Engineer: The target is the alpha subunit of prefoldin, a molecular chaperone, and the binder is an 85-residue minibinder.

Target sequence: MKAVYHASLANGSKAEELLKKDDQVSRGSITLVLASSLGIKEAGYFIIVDADENVLAKADQLLQDVAKRYEQGQEVLNKLQEQEQKAMEGFGSILG

Starting binder: GPAKLKSKTRRVVILVMKFMAKNPDLDKHLAQKIWQNLVVLANVYLDAEKEDAPEKFEEASAELAELLKDESPEVAQEIIDIINQ

This is the structural model for those sequences.
């Protein structure tokens, strides 16, 4: 299950460290991505956490002072997936 | 030009992918950061003619060198050498 958070430029690194320090959350996937790299008109970072629902509830608590759930999180996930799908074509061409 | 950029991009990607294959026990958060930069480079390879492609190549490749410098100074230096060619 995936949750998308939005953090300021100043708080992105701090948010990542908070998640990495926690034994449960750090077992999951944590992705930090600059919002502009996805063509989304937001400042700062998106943080994507892929974990079980109970672990995501803990991530909410850990991040409460540095990030917020992003309302259009599905758009972020779609753009990230598009970028990764295109990368598969690129890797295929590189490795040929 | 775009052909040179494609060549440099391919060399960096292959170099880093070989390193990753030889190091399956790498810290997973480090491995994820390496992967994100490889994704960028794969897109640069396909879009080498775009105006921002050289800048994206340099940024992603420099980050890969920084991420790898403590794991393999040799691979990190090879990346830097490719950037500067």
């Amino acid at each position: 299950m995936k949750a998308v958070y939005h953090a300021s430029l100043a708080n992105g690194s701090k948010a990542e460290e908070l998640l990495k320090k926690d034994d449960q959350v750090s077992r999951g996937s944590i992705t930090l991505v600059l919002a502009s790299s996805l063509g989304i008109k937001e400042a700062g970072y998106f943080i994507i956490v892929d974990a079980d629902e109970n672990v995501l509830a803990k991530a909410d608590q850990l991040l409460q002072d540095v990030a917020k759930r992003y309302e259009q999180g599905q758009e972020v996930l779609n753009k990230l997936q598009e970028q990764e799908q295109k990368a598969m074509e690129g890797f295929g061409s590189i490795l040929g | 030009g775009p052909a040179k950029l494609k060549s440099k991009t391919r060399r960096v990607v292959i170099l880093v992918m070989k390193f990753m294959a030889k190091n399956p026990d790498l810290d997973k958060h480090l491995a994820q950061k390496i992967w994100q930069n490889l994704v960028v480079l794969a897109n640069v390879y396909l879009d080498a003619e775009k105006e921002d492609a050289p800048e994206k190549f340099e940024e992603a490749s420099a980050e890969l060198a920084e991420l790898l410098k403590d794991e393999s100074p040799e691979v990190a230096q090879e990346i830097i050498d490719i950037i500067n060619q």

What does the site look like?

Analyst: The binder's first two helices meet the target's C-terminal helix, from Q83 to L95. Binder helix 2 also reaches target E16, K20 and the stretch around S26. All structures and binding changes here come from prediction, not measurement.

Engineer: What do I14V and K28R do to the binder?

Analyst: I14 in helix 1 rests against target I94, and K28 in helix 2 hydrogen-bonds to the target backbone at S26, R27 and G28. Predicted binding is essentially unchanged, so the starting design remains the current lead. V14 only grazes target I94 and L95, and R28 keeps just the G28 bond.

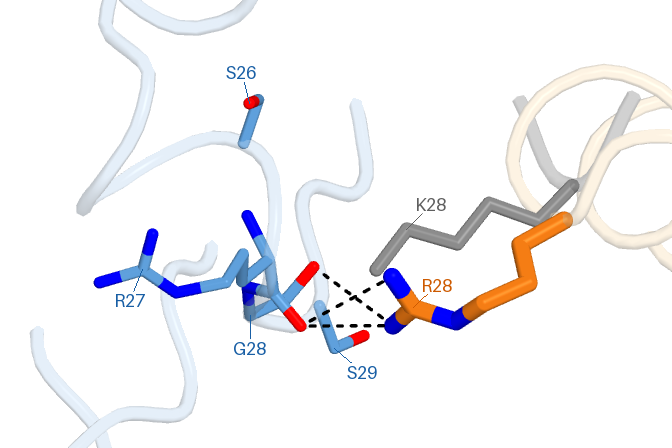
K28R beside target S26 to S29, with the old side chain gray, the new one orange and target residues blue. Only one of the repeated predictions is pictured each time, with dashes for its possible hydrogen bonds; the discussion ignores those that don't recur across predictions.

Engineer: And Y45K?

Analyst: Y45 in helix 2 lies against target S93 and I94. The substitution is predicted to impair binding. Lysine hydrogen-bonds to S93 and still touches I94, but probably covers this surface less well than a ring.

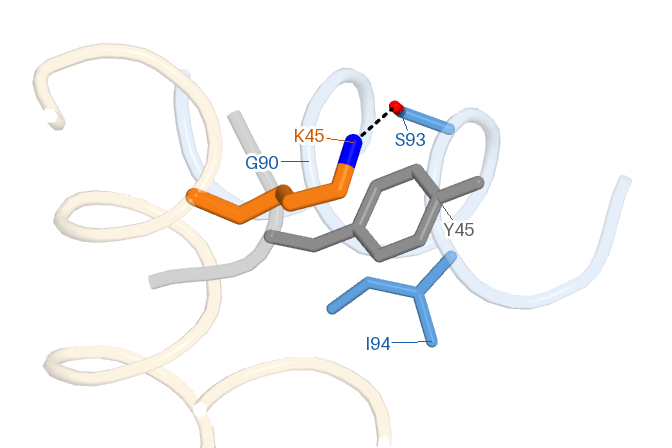
Y45K near target G90, S93 and I94.

Engineer: What about R10L, in helix 1?

Analyst: R10 contacts target I94 and hydrogen-bonds to its backbone. Predicted binding is far weaker. No reliable bound arrangement emerges, but arginine's reach and hydrogen bonding may help secure the end of the target helix.

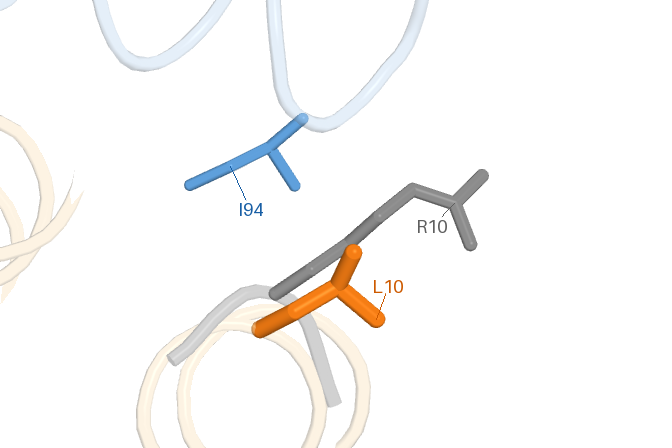
R10L beside target I94.

Engineer: How does K22E with L46M fare?

Analyst: K22 in helix 1 has no consistent partner, while L46 in helix 2 covers target K86, E89 and G90. Predicted binding holds about level, and neither substitution is kept. E22 stays off the interface, and M46 covers the same three residues.

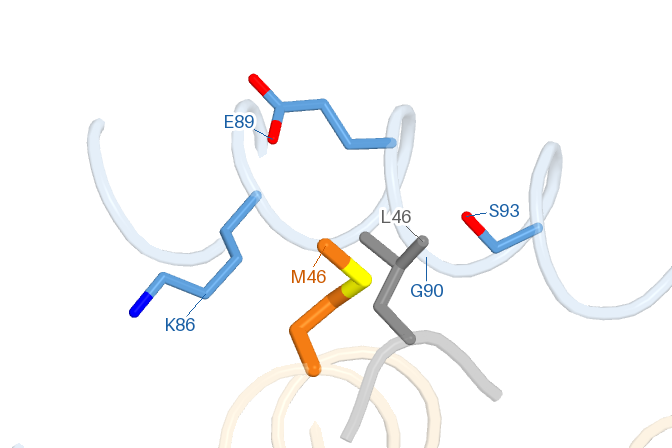
L46M with target K86, E89, G90 and S93.

Engineer: And V39M with L46E?

Analyst: V39 in helix 2 meets target Q83, E84 and A87, next to the patch under L46. This mutant is expected to be a weaker binder. M39 shifts toward target F91, while E46 hydrogen-bonds to target S93 but sits close to E89. Repulsion between the glutamates is plausible, though either substitution could be responsible.

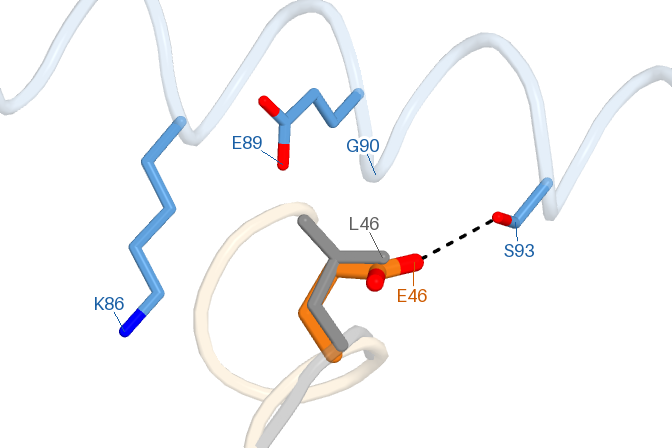
L46E with target K86, E89, G90 and S93.

Engineer: What does V40L do?

Analyst: V40 in helix 2 makes no lasting target contact. The mutant comes out ahead in the prediction and becomes the current lead. L40 brushes target S37 and Q83, and binder Q36 gains a hydrogen bond to the backbone of target L32. The longer side chain may fill space at the interface's edge.

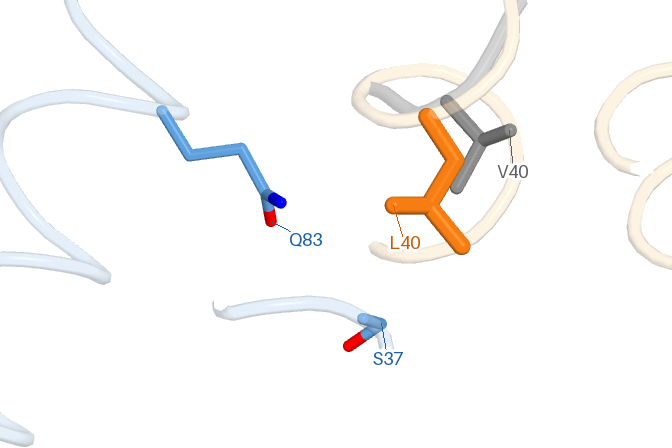
V40L near target S37 and Q83.

Engineer: What about I14V, Q32R, K33S and A42E together?

Analyst: I14 touches target I94. In helix 2, Q32 hydrogen-bonds to target S29 and T31, K33 forms a salt bridge with target E16, and A42 nestles against target A87, G90 and F91. Predicted binding is much weaker, with no dependable pose. Burying a charge at position 42 is one possible cause, but the four effects cannot be separated.

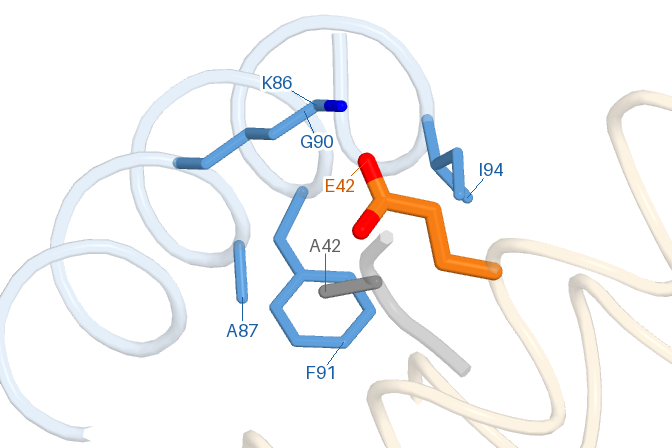
A42E among target A87, G90, F91 and I94.

Engineer: And Q32N alone?

Analyst: This replaces the glutamine bonded to target S29 and T31. Predicted binding is about the same, so the current lead stands. N32 bonds to the backbone of target I30 instead, apparently an even trade.

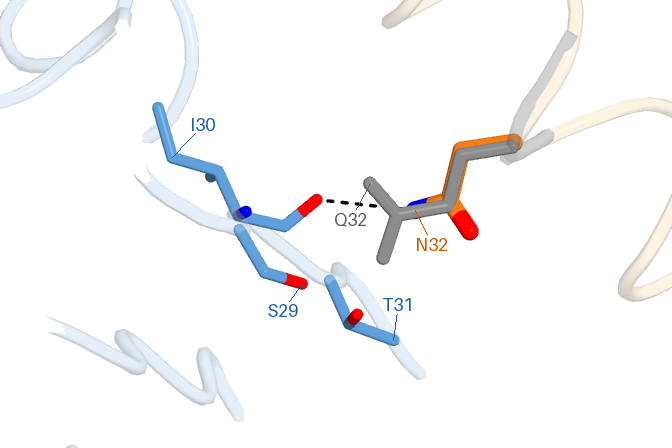
Q32N beside target S29, I30 and T31.

Engineer: How about A42L?

Analyst: A42 faces target A87, G90 and F91. The mutant falls far behind in the prediction and cannot be placed with confidence. Leucine is probably too bulky where the helices approach so closely.

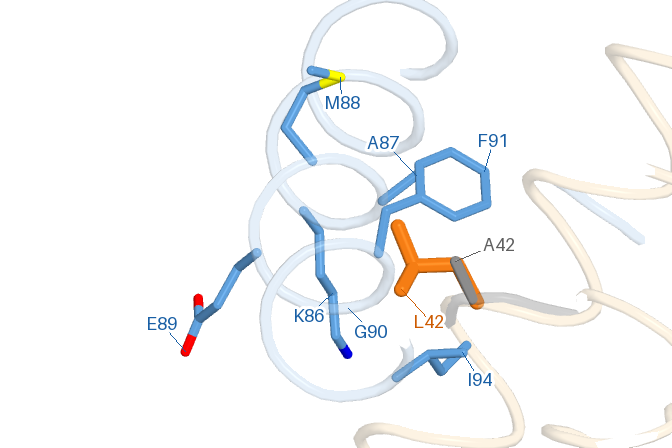
A42L laid onto the earlier design's pose, near target A87, G90 and F91.

Engineer: What happens with M17V and L46R?

Analyst: M17 in helix 1 touches target L95, and L46 lies over target K86, E89 and G90. The pair is predicted to impair binding severely, leaving the pose uncertain. Valine may fall short of L95, or K86 may repel the arginine.

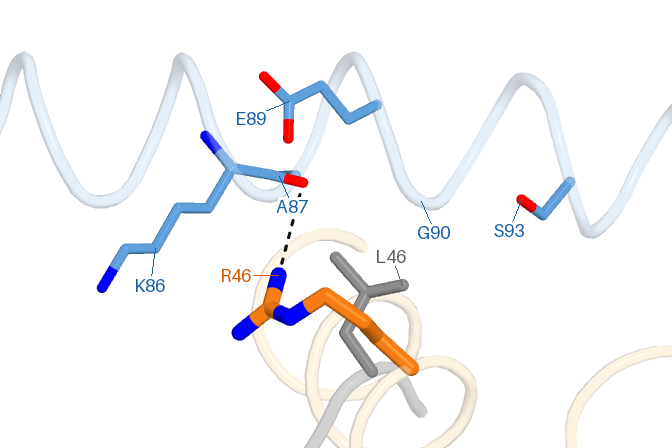
L46R near target K86, E89 and G90.

Engineer: And T9I, M17L, Q36V and E59A?

Analyst: T9 in helix 1 and E59 in helix 3 lack regular target partners. M17 touches target L95, and Q36 in helix 2 bonds to the backbone of target L32. Predicted binding is stronger, and all four join V40L in the current lead. I9 grazes target I94, L17 still meets L95, V36 skims target T31 and L32, and A59 stays clear. Binder K33 and L40 settle against target E16 and S37, respectively. Extra nonpolar contact may help, but no single substitution can be credited.

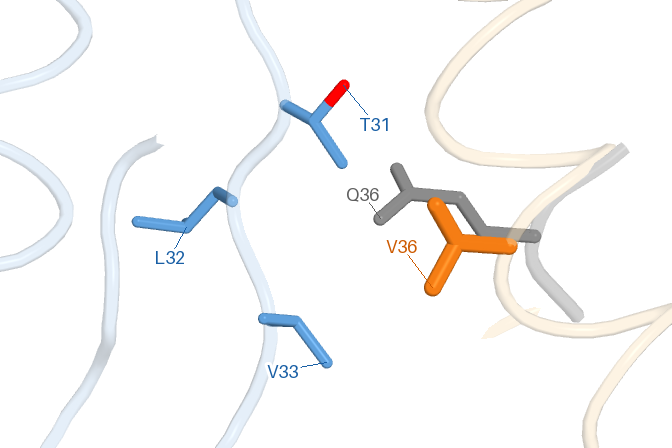
Q36V beside target T31, L32 and V33.

Engineer: What does N43L do?

Analyst: N43 in helix 2 hydrogen-bonds to the backbone of target Q83 and leans on K86. The mutant is expected to be a weaker binder. Leucine touches target Q83, K86 and A87, but that packing seemingly cannot make up for the hydrogen bond.

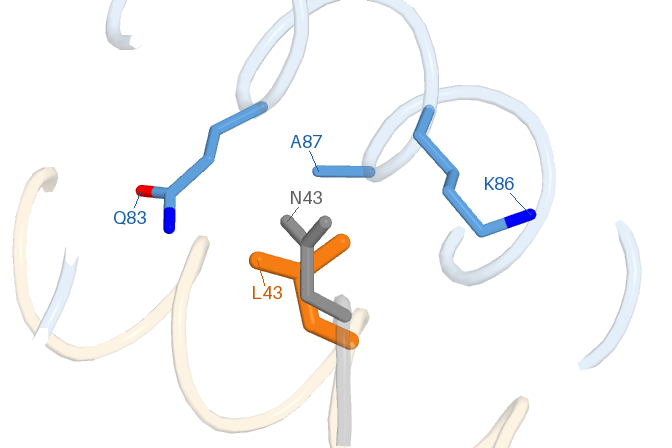
N43L with target Q83, K86 and A87.

Engineer: And A42V?

Analyst: The alanine sits against target A87, G90 and F91. With valine, predicted binding is far weaker. V42 keeps those partners and adds target I94, but binder L38 loses target F91 and binder Y45 loses target S93. Even a little extra bulk appears to disturb the neighboring packing.

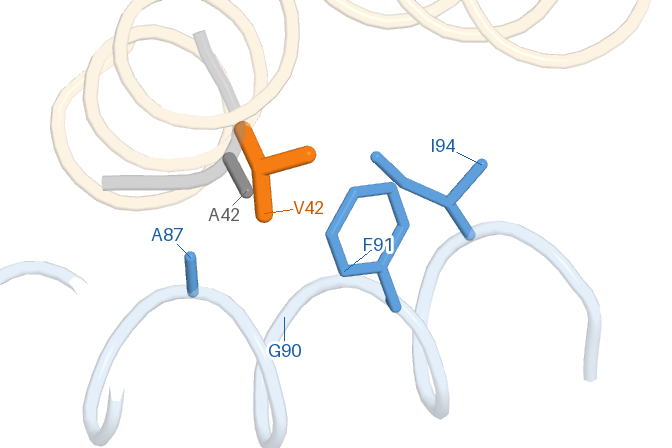
A42V among target A87, G90, F91 and I94.

Engineer: What about L46M by itself?

Analyst: L46 still covers target K86, E89 and G90. This mutant comes out behind in the prediction. Methionine touches the same residues, so the contacts explain neither the loss nor why it was tolerated earlier alongside K22E.

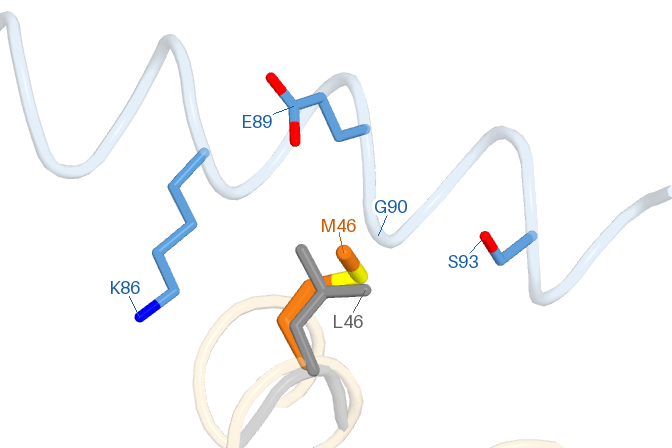
L46M beside target K86, E89, G90 and S93.

Engineer: How do R10N and L46K fare?

Analyst: R10 holds target I94 through packing and a backbone hydrogen bond, and L46 occupies its patch around target G90. Predicted binding is much weaker, and no trustworthy pose emerges. Both may contribute, since other single substitutions at each position also lose ground.

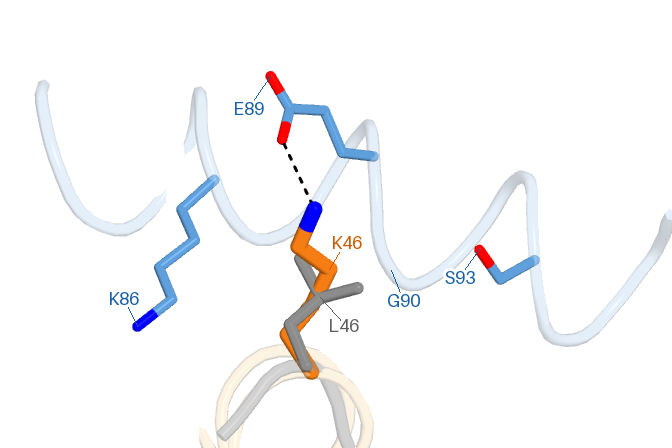
L46K near target K86, E89, G90 and S93.

Engineer: And H29W with Q32N?

Analyst: H29 in helix 2 touches target K20, S26 and I30 and bonds to the S26 backbone, while Q32 bonds to target T31. The pair is predicted to improve binding, and both enter the current lead. W29 gives up the hydrogen bond but extends its packing to target E16 and L19. N32 lightly contacts target I30 to L32. Since Q32N alone made little difference on an earlier lead, the larger ring is the likelier cause.

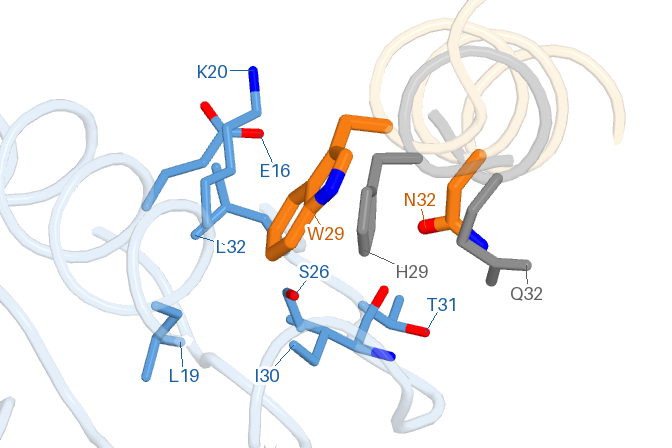
H29W and Q32N with target E16, L19, K20, S26 and I30 to L32.

Engineer: What about K28E, N43M, Y45F and D47Y?

Analyst: K28 bonds to the target backbone at S26 and G28, as N43 does at Q83. Y45 covers target S93 and I94, and D47 in helix 2 forms a salt bridge with target K86. The mutant is expected to be a far weaker binder. E28 disengages, M43 packs without the hydrogen bond, and Y47 scarcely reaches K86, while F45 keeps the ring's contacts. The combined loss of polar links is the likely cost.

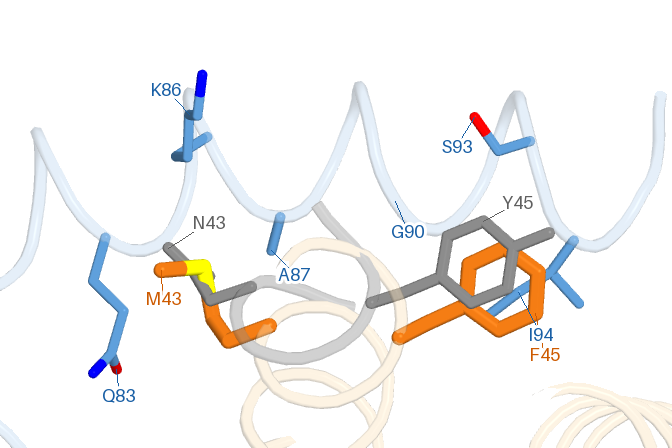
N43M and Y45F near target Q83, K86, S93 and I94.

Engineer: And K28H, K33N, W35M and L46R?

Analyst: K28 bonds to the target backbone, K33 pairs with target E16, W35 in helix 2 rests on target F91, and L46 covers target K86, E89 and G90. Together the substitutions are predicted to impair binding greatly. Without a reliable pose the cause is unclear, though contacts along much of helix 2 are at stake.

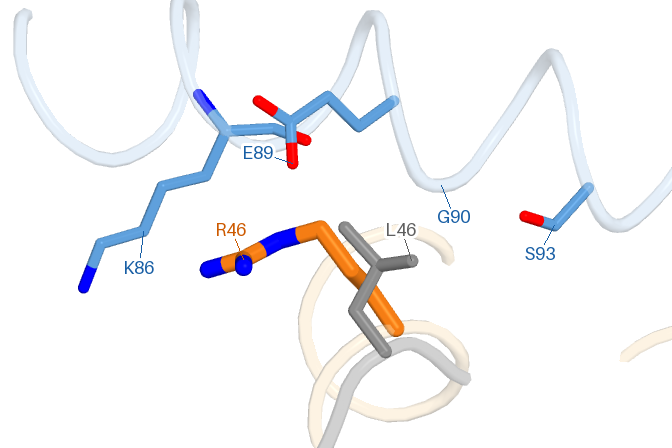
L46R beside target K86, E89, G90 and S93.

Engineer: Which design is best overall?

Analyst: The one carrying T9I, M17L, H29W, Q32N, Q36V, V40L and E59A. Its predicted binding is far stronger than the starting design's, and its interface is modelled with confidence.

Final binder: GPAKLKSKIRRVVILVLKFMAKNPDLDKWLANKIWVNLVLLANVYLDAEKEDAPEKFEAASAELAELLKDESPEVAQEIIDIINQ

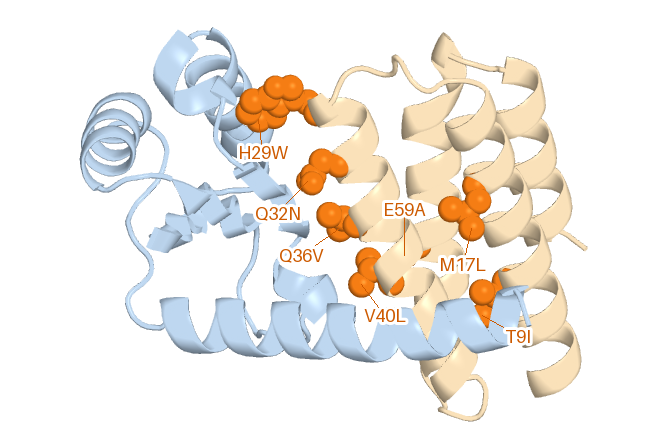
The final complex, with the target pale blue, the binder pale orange and side chains that differ from the start as orange spheres.

Engineer: So what does this target want from a binder?

Analyst: The predictions favor a close, largely nonpolar fit along the target's C-terminal helix. Binder V13, L17, W35, L38 and Y45 gather around target F91, I94 and L95, with V39 against target A87. Position 42 does best as a small alanine, and 46 as leucine. At the edges, they favor leucine at 40 and probably a broad aromatic ring at 29.

They also favor keeping the binder's polar residues around that core: R10 by target I94, N43 bonded to the Q83 backbone and, less certainly, K28 on the target backbone and the salt bridges from K33 and D47 to target E16 and K86. They argue against added bulk at 42, leucine at 10 or 43, and lysine in place of the ring at 45. Charge at 46 also looks unfavorable, although it appears only alongside other substitutions.